Antibody substitutions against a bacterial methyltransferase

Our target is a bacterial methylated-DNA--[protein]-cysteine S-methyltransferase.

Target sequence: MTPARKELAEYFEKAGQEFTCETVFTEGTEFEKKVWETLKEIPYGETRTYKWLAEKIGKPHAFRAVGNALSKNPIPIIFPCHRIIETDGSIGGYSPGVNIKRRLLAIEYYTKKN

Starting antibody Fv, numbered sequentially along each chain: VH: EVQLVESGGGLVQPKGSLKLSCAASGFDLEDYNMNWVRQAPGKGLEWVARIGYFLQDYVTYYADSVKDRFTISRDDSQSMLYLQMNNLKTEDTAMYYCVRSNGDYWGQGTSVTVSS VL: DIQMTQSPASLSASVGETVTITCRASGNINDYLAWFQQKQGKSPQLLVYNADNLEDGVPSRFSGSGSGTQYSLKINSLQPEDFGSYYCQHLYNPPYTFGGGTKLEIK

Co-folded model of the target and the binder:
Amino acid sequence: MTPARKELAEYFEKAGQEFTCETVFTEGTEFEKKVWETLKEIPYGETRTYKWLAEKIGKPHAFRAVGNALSKNPIPIIFPCHRIIETDGSIGGYSPGVNIKRRLLAIEYYTKKN
Amino acid sequence: EVQLVESGGGLVQPKGSLKLSCAASGFDLEDYNMNWVRQAPGKGLEWVARIGYFLQDYVTYYADSVKDRFTISRDDSQSMLYLQMNNLKTEDTAMYYCVRSNGDYWGQGTSVTVSS
Amino acid sequence: DIQMTQSPASLSASVGETVTITCRASGNINDYLAWFQQKQGKSPQLLVYNADNLEDGVPSRFSGSGSGTQYSLKINSLQPEDFGSYYCQHLYNPPYTFGGGTKLEIK
Repeated sequence: MTPARKELAEYFEKAGQEFTCETVFTEGTEFEKKVWETLKEIPYGETRTYKWLAEKIGKPHAFRAVGNALSKNPIPIIFPCHRIIETDGSIGGYSPGVNIKRRLLAIEYYTKKN
Repeated sequence: EVQLVESGGGLVQPKGSLKLSCAASGFDLEDYNMNWVRQAPGKGLEWVARIGYFLQDYVTYYADSVKDRFTISRDDSQSMLYLQMNNLKTEDTAMYYCVRSNGDYWGQGTSVTVSS
Repeated sequence: DIQMTQSPASLSASVGETVTITCRASGNINDYLAWFQQKQGKSPQLLVYNADNLEDGVPSRFSGSGSGTQYSLKINSLQPEDFGSYYCQHLYNPPYTFGGGTKLEIK
């Protein structure tokens, strides 16, 4: 079992909170890669906003561009784009489906709260 | 299509109570912050209350003018938002709107008149 | 509590003109500002969120700008359907107060 596959299984089955496997992006612009890499700064069970992410990457008004980059995330969960929510705090969109985003966030939220 | 439909408004005497409902459809209510906003006749908009969803631990906030008299609540399984209004005053007379999140969707409003 | 001071309270303009409405916050709201349009007898509609992001479906002649405590809504080349009332609202921290509104009327 590869390290990535093992850590994903632990995430879903054992409430594993960390991904330590090595990854590399073979596609994407430098902007997109910066967006995706910054996602790993968001701790398990926490969320940040599109506004926070735009500010973190040094482009504080690039909300649409950040959202577009997040929709192209090639390695979801490991790069936790599901932890980015709307600036008003509402759940927001998710390319795999909002139902999946809700489930991922619920797993993390209730694990950390308990 | 996203819809918010308020109901439960009407004429009520001062110190009376009224419960407003908002039926949500076309989206999963459980994923959103929700608000009540009111507008007195001929006046501007006034934010009344907000309730968070599961990520925000359902935290509620109220305008000072309604604090301790109004209670916002939600029933996500029924896709309903509520506003319980107690000890009503004439200054509570307004159109009451159900509002999603940052205001991307508004209901048509329900009218509340508080008069002797 | 953060108060929003909106100006002008009313504004008369002709079709084709450019108008600007302003809101000043009593404290920094960090671009957590929305603009709404309300036509008579109707519910408000979102125009701009996060100070300068245009809501989907809103004509490009609308634009928001500003930062900190000073924010503006600009309407280029005014159209007949743009007449009505306009409100700003901050969404930084509760209470999430509105500006007093601007009634935009045809000259």

The structures and their effects on binding are all computed estimates, and none has been tested by experiment.

We begin with heavy-chain Asp57Val, in CDR-H2. This form of the binder is predicted to grip the target far less tightly than the starting design, our baseline. Asp57 makes a salt bridge with target Lys113, which valine, uncharged and branched, cannot supply. The variant has no reliable pose to inspect, but we can infer that this pairing may matter. We keep the aspartate.

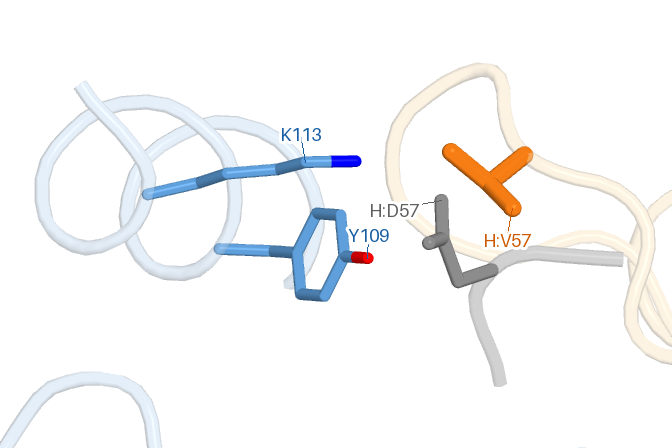
Heavy-chain Asp57Val is laid onto the starting pose near target Tyr109 and Lys113, with the old side chain gray, the new one orange and target residues blue. Dashes in these pictures mark polar contacts in a single prediction; only those that persist from model to model count as bonds in the text.

Next is heavy-chain Arg50Trp, in CDR-H2. In the model, it behaves as an improved binder. Arg50 only grazes target Asp88, the tryptophan makes no lasting contact with the target, and heavy-chain Asn102 loses its backbone hydrogen bond to Asp88. So the contacts do not explain the gain. Perhaps the large ring supports the antibody's own loops. Trp50 joins the baseline.

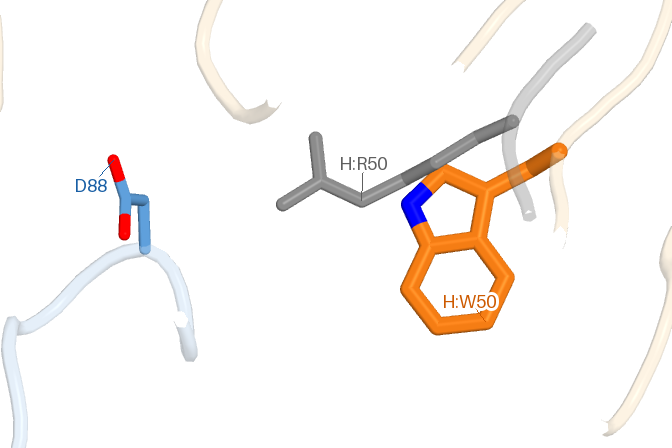
Heavy-chain Arg50Trp is shown with target Asp88.

Now take light-chain Asp31Asn + Tyr32Trp, in CDR-L1. This variant is predicted to engage the target much less strongly than the baseline does. In the baseline, Asp31 just brushes target Lys51, while Tyr32 rests against target Lys51 and Thr87. The variant cannot be placed with confidence. Removing a negative charge near the lysine could hurt, and so could forcing in a larger ring, but we cannot separate the two. Neither substitution is kept.

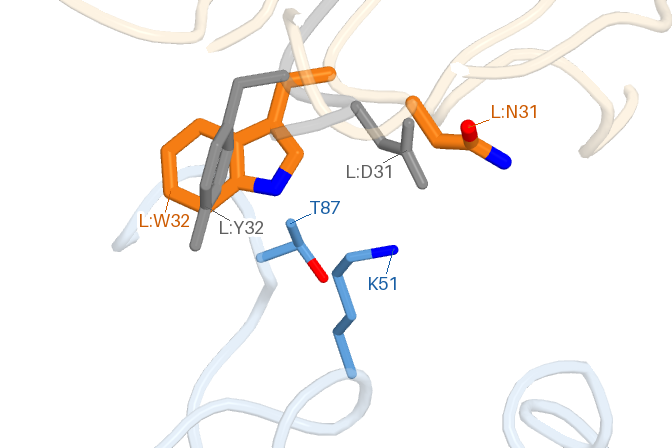
Light-chain Asp31Asn + Tyr32Trp is shown with target Lys51 and Thr87.

With light-chain Asp52Trp, in CDR-L2, binding is expected to increase over the baseline. The aspartate forms a hydrogen bond with target His61, a loop residue, and the tryptophan packs against that histidine instead. A plausible reading is that a broad aromatic face gains more here than an exposed hydrogen bond, which has to compete with water. We carry Trp52 forward alongside heavy-chain Trp50.

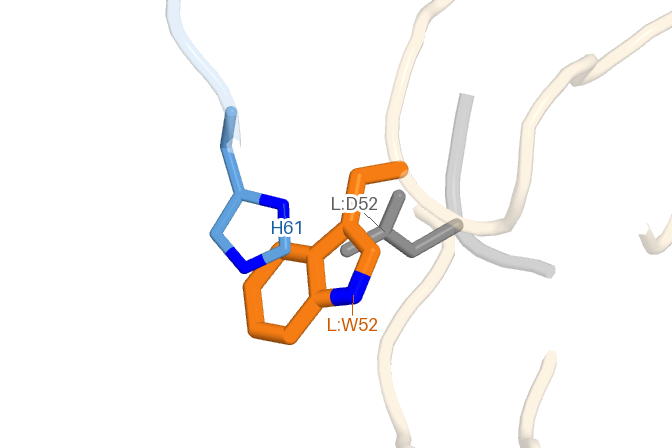
Light-chain Asp52Trp is shown with target His61.

We turn to heavy-chain Phe54Trp, in CDR-H2. This form is predicted to hold the target about as tightly as the baseline. Phe54 lies against a target helix, touching Arg102, Leu105 and Ala106. Tryptophan keeps those contacts and reaches target Tyr109, but its neighbor, heavy-chain Leu55, loses touch with target Leu105. The gain and the loss may simply cancel. Phenylalanine stays.

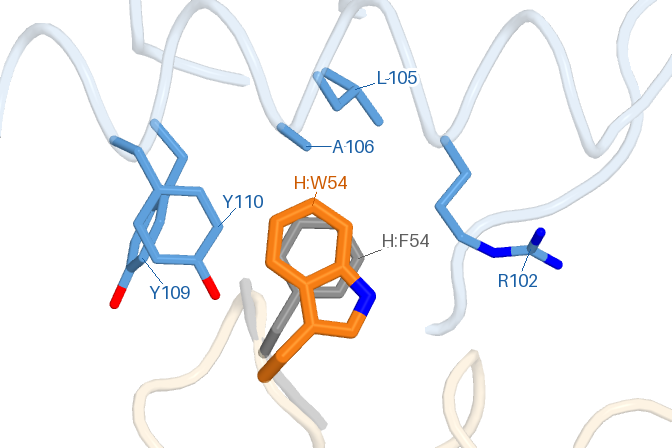
Heavy-chain Phe54Trp is shown with target Arg102, Leu105, Ala106, Tyr109 and Tyr110.

Consider heavy-chain Asp31Ala + Ser101His, in CDR-H1 and CDR-H3. The variant is modeled as a severely compromised binder. Asp31 packs against target Ile91, shares a backbone-to-backbone hydrogen bond with it, and forms a salt bridge with target Arg102. Ser101 sits against target Asp88. Alanine removes the charge at one site and histidine adds bulk at the other, and no dependable pose emerges. Either substitution could be responsible, and we retain neither.

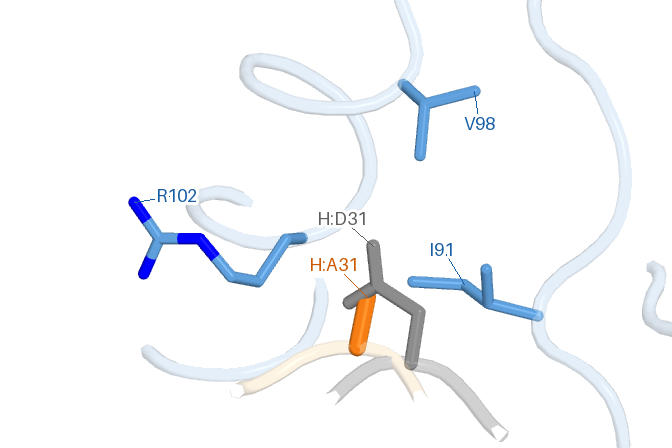
Heavy-chain Asp31Ala is shown with target Ile91, Val98 and Arg102.

At one of those positions, we now have heavy-chain Asp31Arg alone. Its predicted engagement with the target is far weaker than the baseline's. Arginine preserves the backbone hydrogen bond and the packing with target Ile91, and even reaches target Val98. But the salt bridge to target Arg102 is gone. Heavy-chain Asp28 also loses its bridge to Arg102, and heavy-chain Ser101 comes away from target Asp88. We have put a positive charge near a positive charge, and the extra packing apparently cannot compensate. The baseline stands.

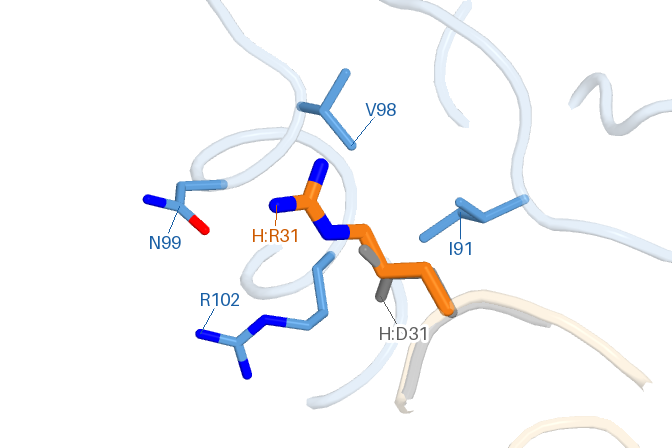
Heavy-chain Asp31Arg is shown with target Ile91, Val98, Asn99 and Arg102.

With heavy-chain Tyr53His, in CDR-H2, we expect binding to decrease. Tyr53 lies along the target loop at Gly89, Ser90 and Ile91, and hydrogen-bonds to the backbone of Gly89 and Ile91. The smaller histidine keeps only the bond to Gly89 and the packing on Ile91.

The surroundings shift too. Heavy-chain Asn33 and light-chain Asn50 gain hydrogen bonds, and heavy-chain Phe54 trades target Leu105 for Ile91, while heavy-chain Ser101 and Asn102 stop packing on target Asp88. These adjustments do not seem to replace the tyrosine's fuller fit along the loop, so we keep Tyr53.

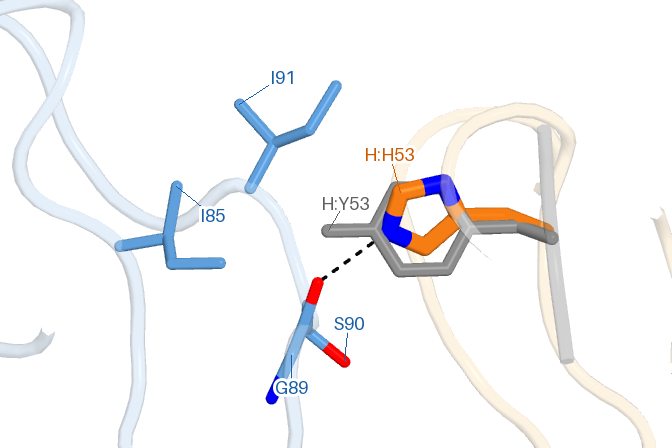
Heavy-chain Tyr53His is shown with target Ile85, Gly89, Ser90 and Ile91.

Over in CDR-L2 is light-chain Leu54Phe. Its predicted grip is essentially that of the baseline. Leu54 makes a hydrogen bond to target Arg64 through its backbone, whereas phenylalanine hardly meets that residue. This position seems to be peripheral, offering a larger side chain little to pack against. Leucine remains.

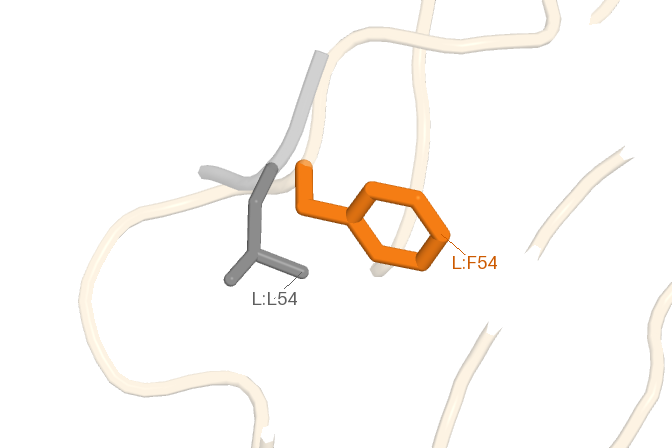
Light-chain Leu54Phe is shown with no target residue close enough to draw.

Back in CDR-H1, we have heavy-chain Asp31Met. It behaves in the model as a much poorer binder, and its pose is too uncertain to interpret. Methionine could in principle pack against target Ile91, as the aspartate does, but it cannot form the salt bridge with target Arg102. Since it is neutral, repulsion is unlikely to be the whole story at this position. What the alanine, arginine and methionine variants all lack is the negative charge, which suggests that the charge itself is needed. Asp31 stays.

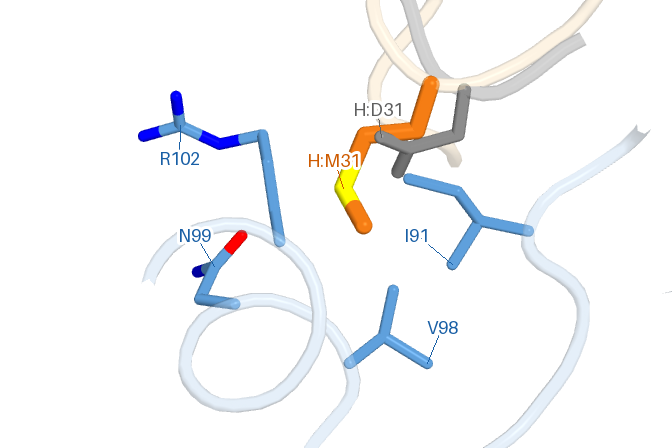
Heavy-chain Asp31Met is shown with target Ile91, Val98, Asn99 and Arg102.

Now to heavy-chain Tyr53Asp. This variant is predicted to engage the target far more weakly than the baseline, and it yields no trustworthy pose. A short, charged side chain replaces the ring that covers target Gly89, Ser90 and Ile91. Taken with the histidine result, this suggests that the loop needs the tyrosine's reach and flat surface, and that the ability to form hydrogen bonds is insufficient. We again keep tyrosine.

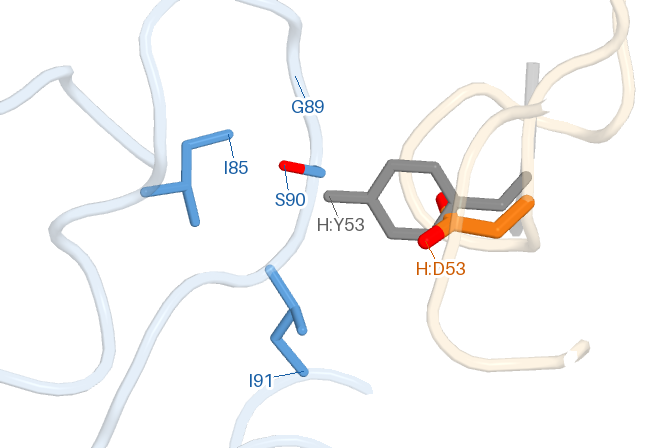
Heavy-chain Tyr53Asp is shown with target Ile85, Gly89, Ser90 and Ile91.

With heavy-chain Asp57Glu, binding is expected to fall below the baseline. In the current baseline, Asp57 has a hydrogen bond to target Tyr109 as well as its salt bridge to target Lys113, and glutamate keeps both. Heavy-chain Ser101 and light-chain Asn50 even gain hydrogen bonds, to target Ser90 and Thr87 respectively. The contacts therefore leave the decline unexplained, though a longer, more flexible side chain may cost more to hold in place. Recalling valine, we might infer that both charge and length matter. Aspartate is retained.

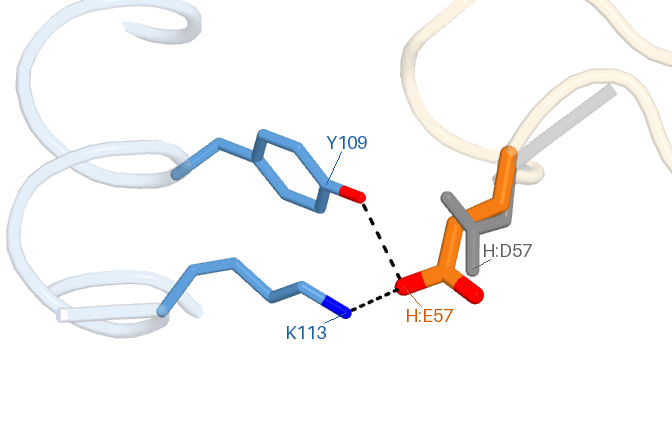
Heavy-chain Asp57Glu is shown with target Tyr109 and Lys113.

Next comes heavy-chain Glu30Ile + light-chain Asn30Asp, in CDR-H1 and CDR-L1. This form is predicted to grip the target more tightly. Heavy-chain Ile30 still packs against target Arg102 but gives up the glutamate's salt bridge. Light-chain Asp30 keeps the backbone hydrogen bond to target Lys51 and adds a salt bridge to it, despite lying near the like charge of target Glu55. Elsewhere, heavy-chain Ser101 exchanges packing on target Asp88 for a hydrogen bond to Ser90, and heavy-chain Phe54 loses contact with target Leu105.

Arg102 still has heavy-chain Asp28 and Asp31 as partners, so the glutamate may be dispensable, while Lys51 may benefit from its new partner. We cannot credit either substitution alone, and both enter the baseline.

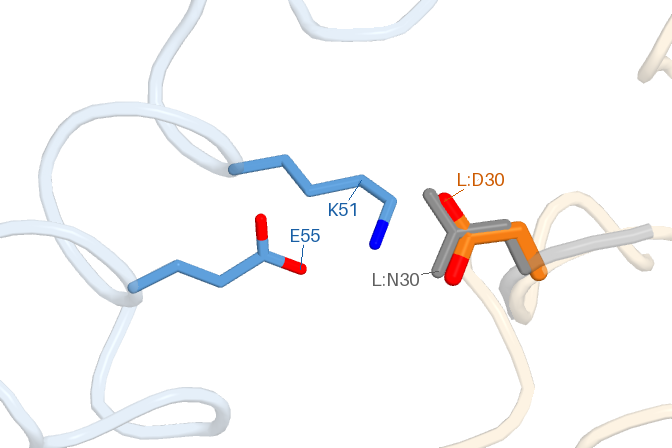
Light-chain Asn30Asp is shown with target Lys51 and Glu55.

Take heavy-chain Asp28His + Tyr32Leu, both in CDR-H1. The model treats this binder as roughly equivalent to the baseline. The salt bridge from Asp28 to target Arg102 gives way to a glancing contact from histidine. Leucine packs against target Ser90 as the tyrosine does, while heavy-chain Ser101 loses its hydrogen bond there. Unless the substitutions offset each other, the bridge from Asp28 appears less important than the one from heavy-chain Asp31. The baseline is unchanged.

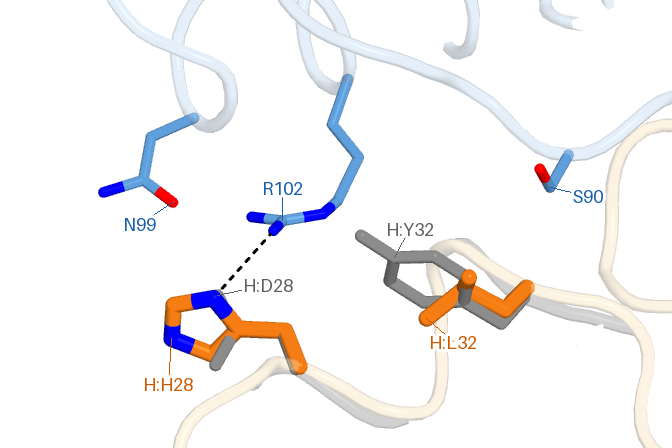
Heavy-chain Asp28His + Tyr32Leu is shown with target Ser90, Asn99 and Arg102.

We move to heavy-chain Leu55Tyr, in CDR-H2. Its predicted engagement is weaker than the baseline's. Leu55 packs against target Leu105 and Tyr109, and tyrosine touches both while extending to target Thr47. The contacts give no clear cause for the loss, although a rigid ring with a polar tip may suit this hydrophobic patch less well. We keep leucine.

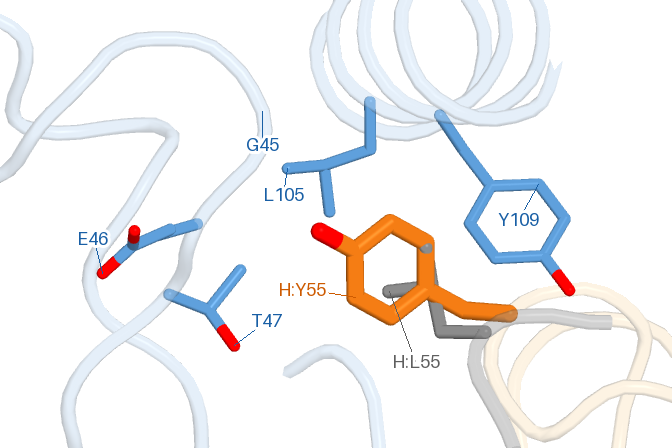
Heavy-chain Leu55Tyr is shown with target Gly45, Glu46, Thr47, Leu105 and Tyr109.

That leaves the best design, with heavy-chain Glu30Ile + Arg50Trp and light-chain Asn30Asp + Asp52Trp. It is predicted to bind far better than the starting antibody, with moderate confidence in its modeled interface.

Final sequences: VH: EVQLVESGGGLVQPKGSLKLSCAASGFDLIDYNMNWVRQAPGKGLEWVAWIGYFLQDYVTYYADSVKDRFTISRDDSQSMLYLQMNNLKTEDTAMYYCVRSNGDYWGQGTSVTVSS VL: DIQMTQSPASLSASVGETVTITCRASGNIDDYLAWFQQKQGKSPQLLVYNAWNLEDGVPSRFSGSGSGTQYSLKINSLQPEDFGSYYCQHLYNPPYTFGGGTKLEIK

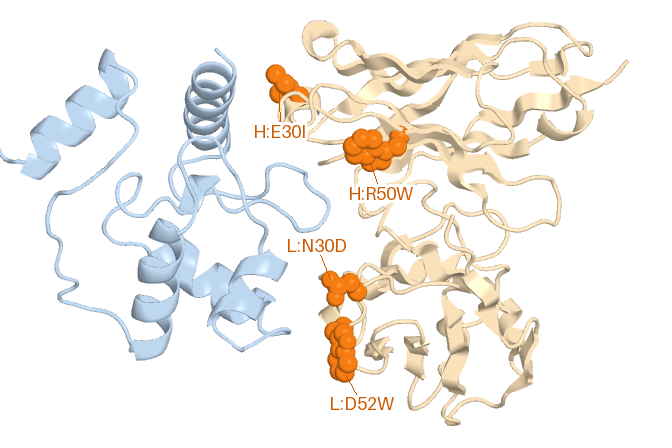
The whole final complex is shown with the target pale blue, the binder pale orange and the side chains that differ from the start as orange spheres.

So what does this target want? The predictions favor aspartate at heavy-chain 31, facing target Arg102, and at heavy-chain 57, facing target Tyr109 and Lys113. They favor tyrosine at heavy-chain 53 along the target's Gly89 to Ile91 loop, and an aromatic residue at heavy-chain 54 with leucine at 55 against the target helix. They also favor tryptophan at light-chain 52 against target His61, and at heavy-chain 50 for reasons that remain unclear. Heavy-chain Ile30 and light-chain Asp30, beside target Arg102 and Lys51, are supported as a pair.

The predictions argue against removing either key aspartate's charge, lengthening heavy-chain Asp57, shrinking heavy-chain Tyr53, swapping heavy-chain Leu55 for tyrosine, or making light-chain Asp31Asn + Tyr32Trp together. Across these models, touching more of the target is no guarantee of better binding, and the surer guide is to preserve the key charge pairs and the fit around them.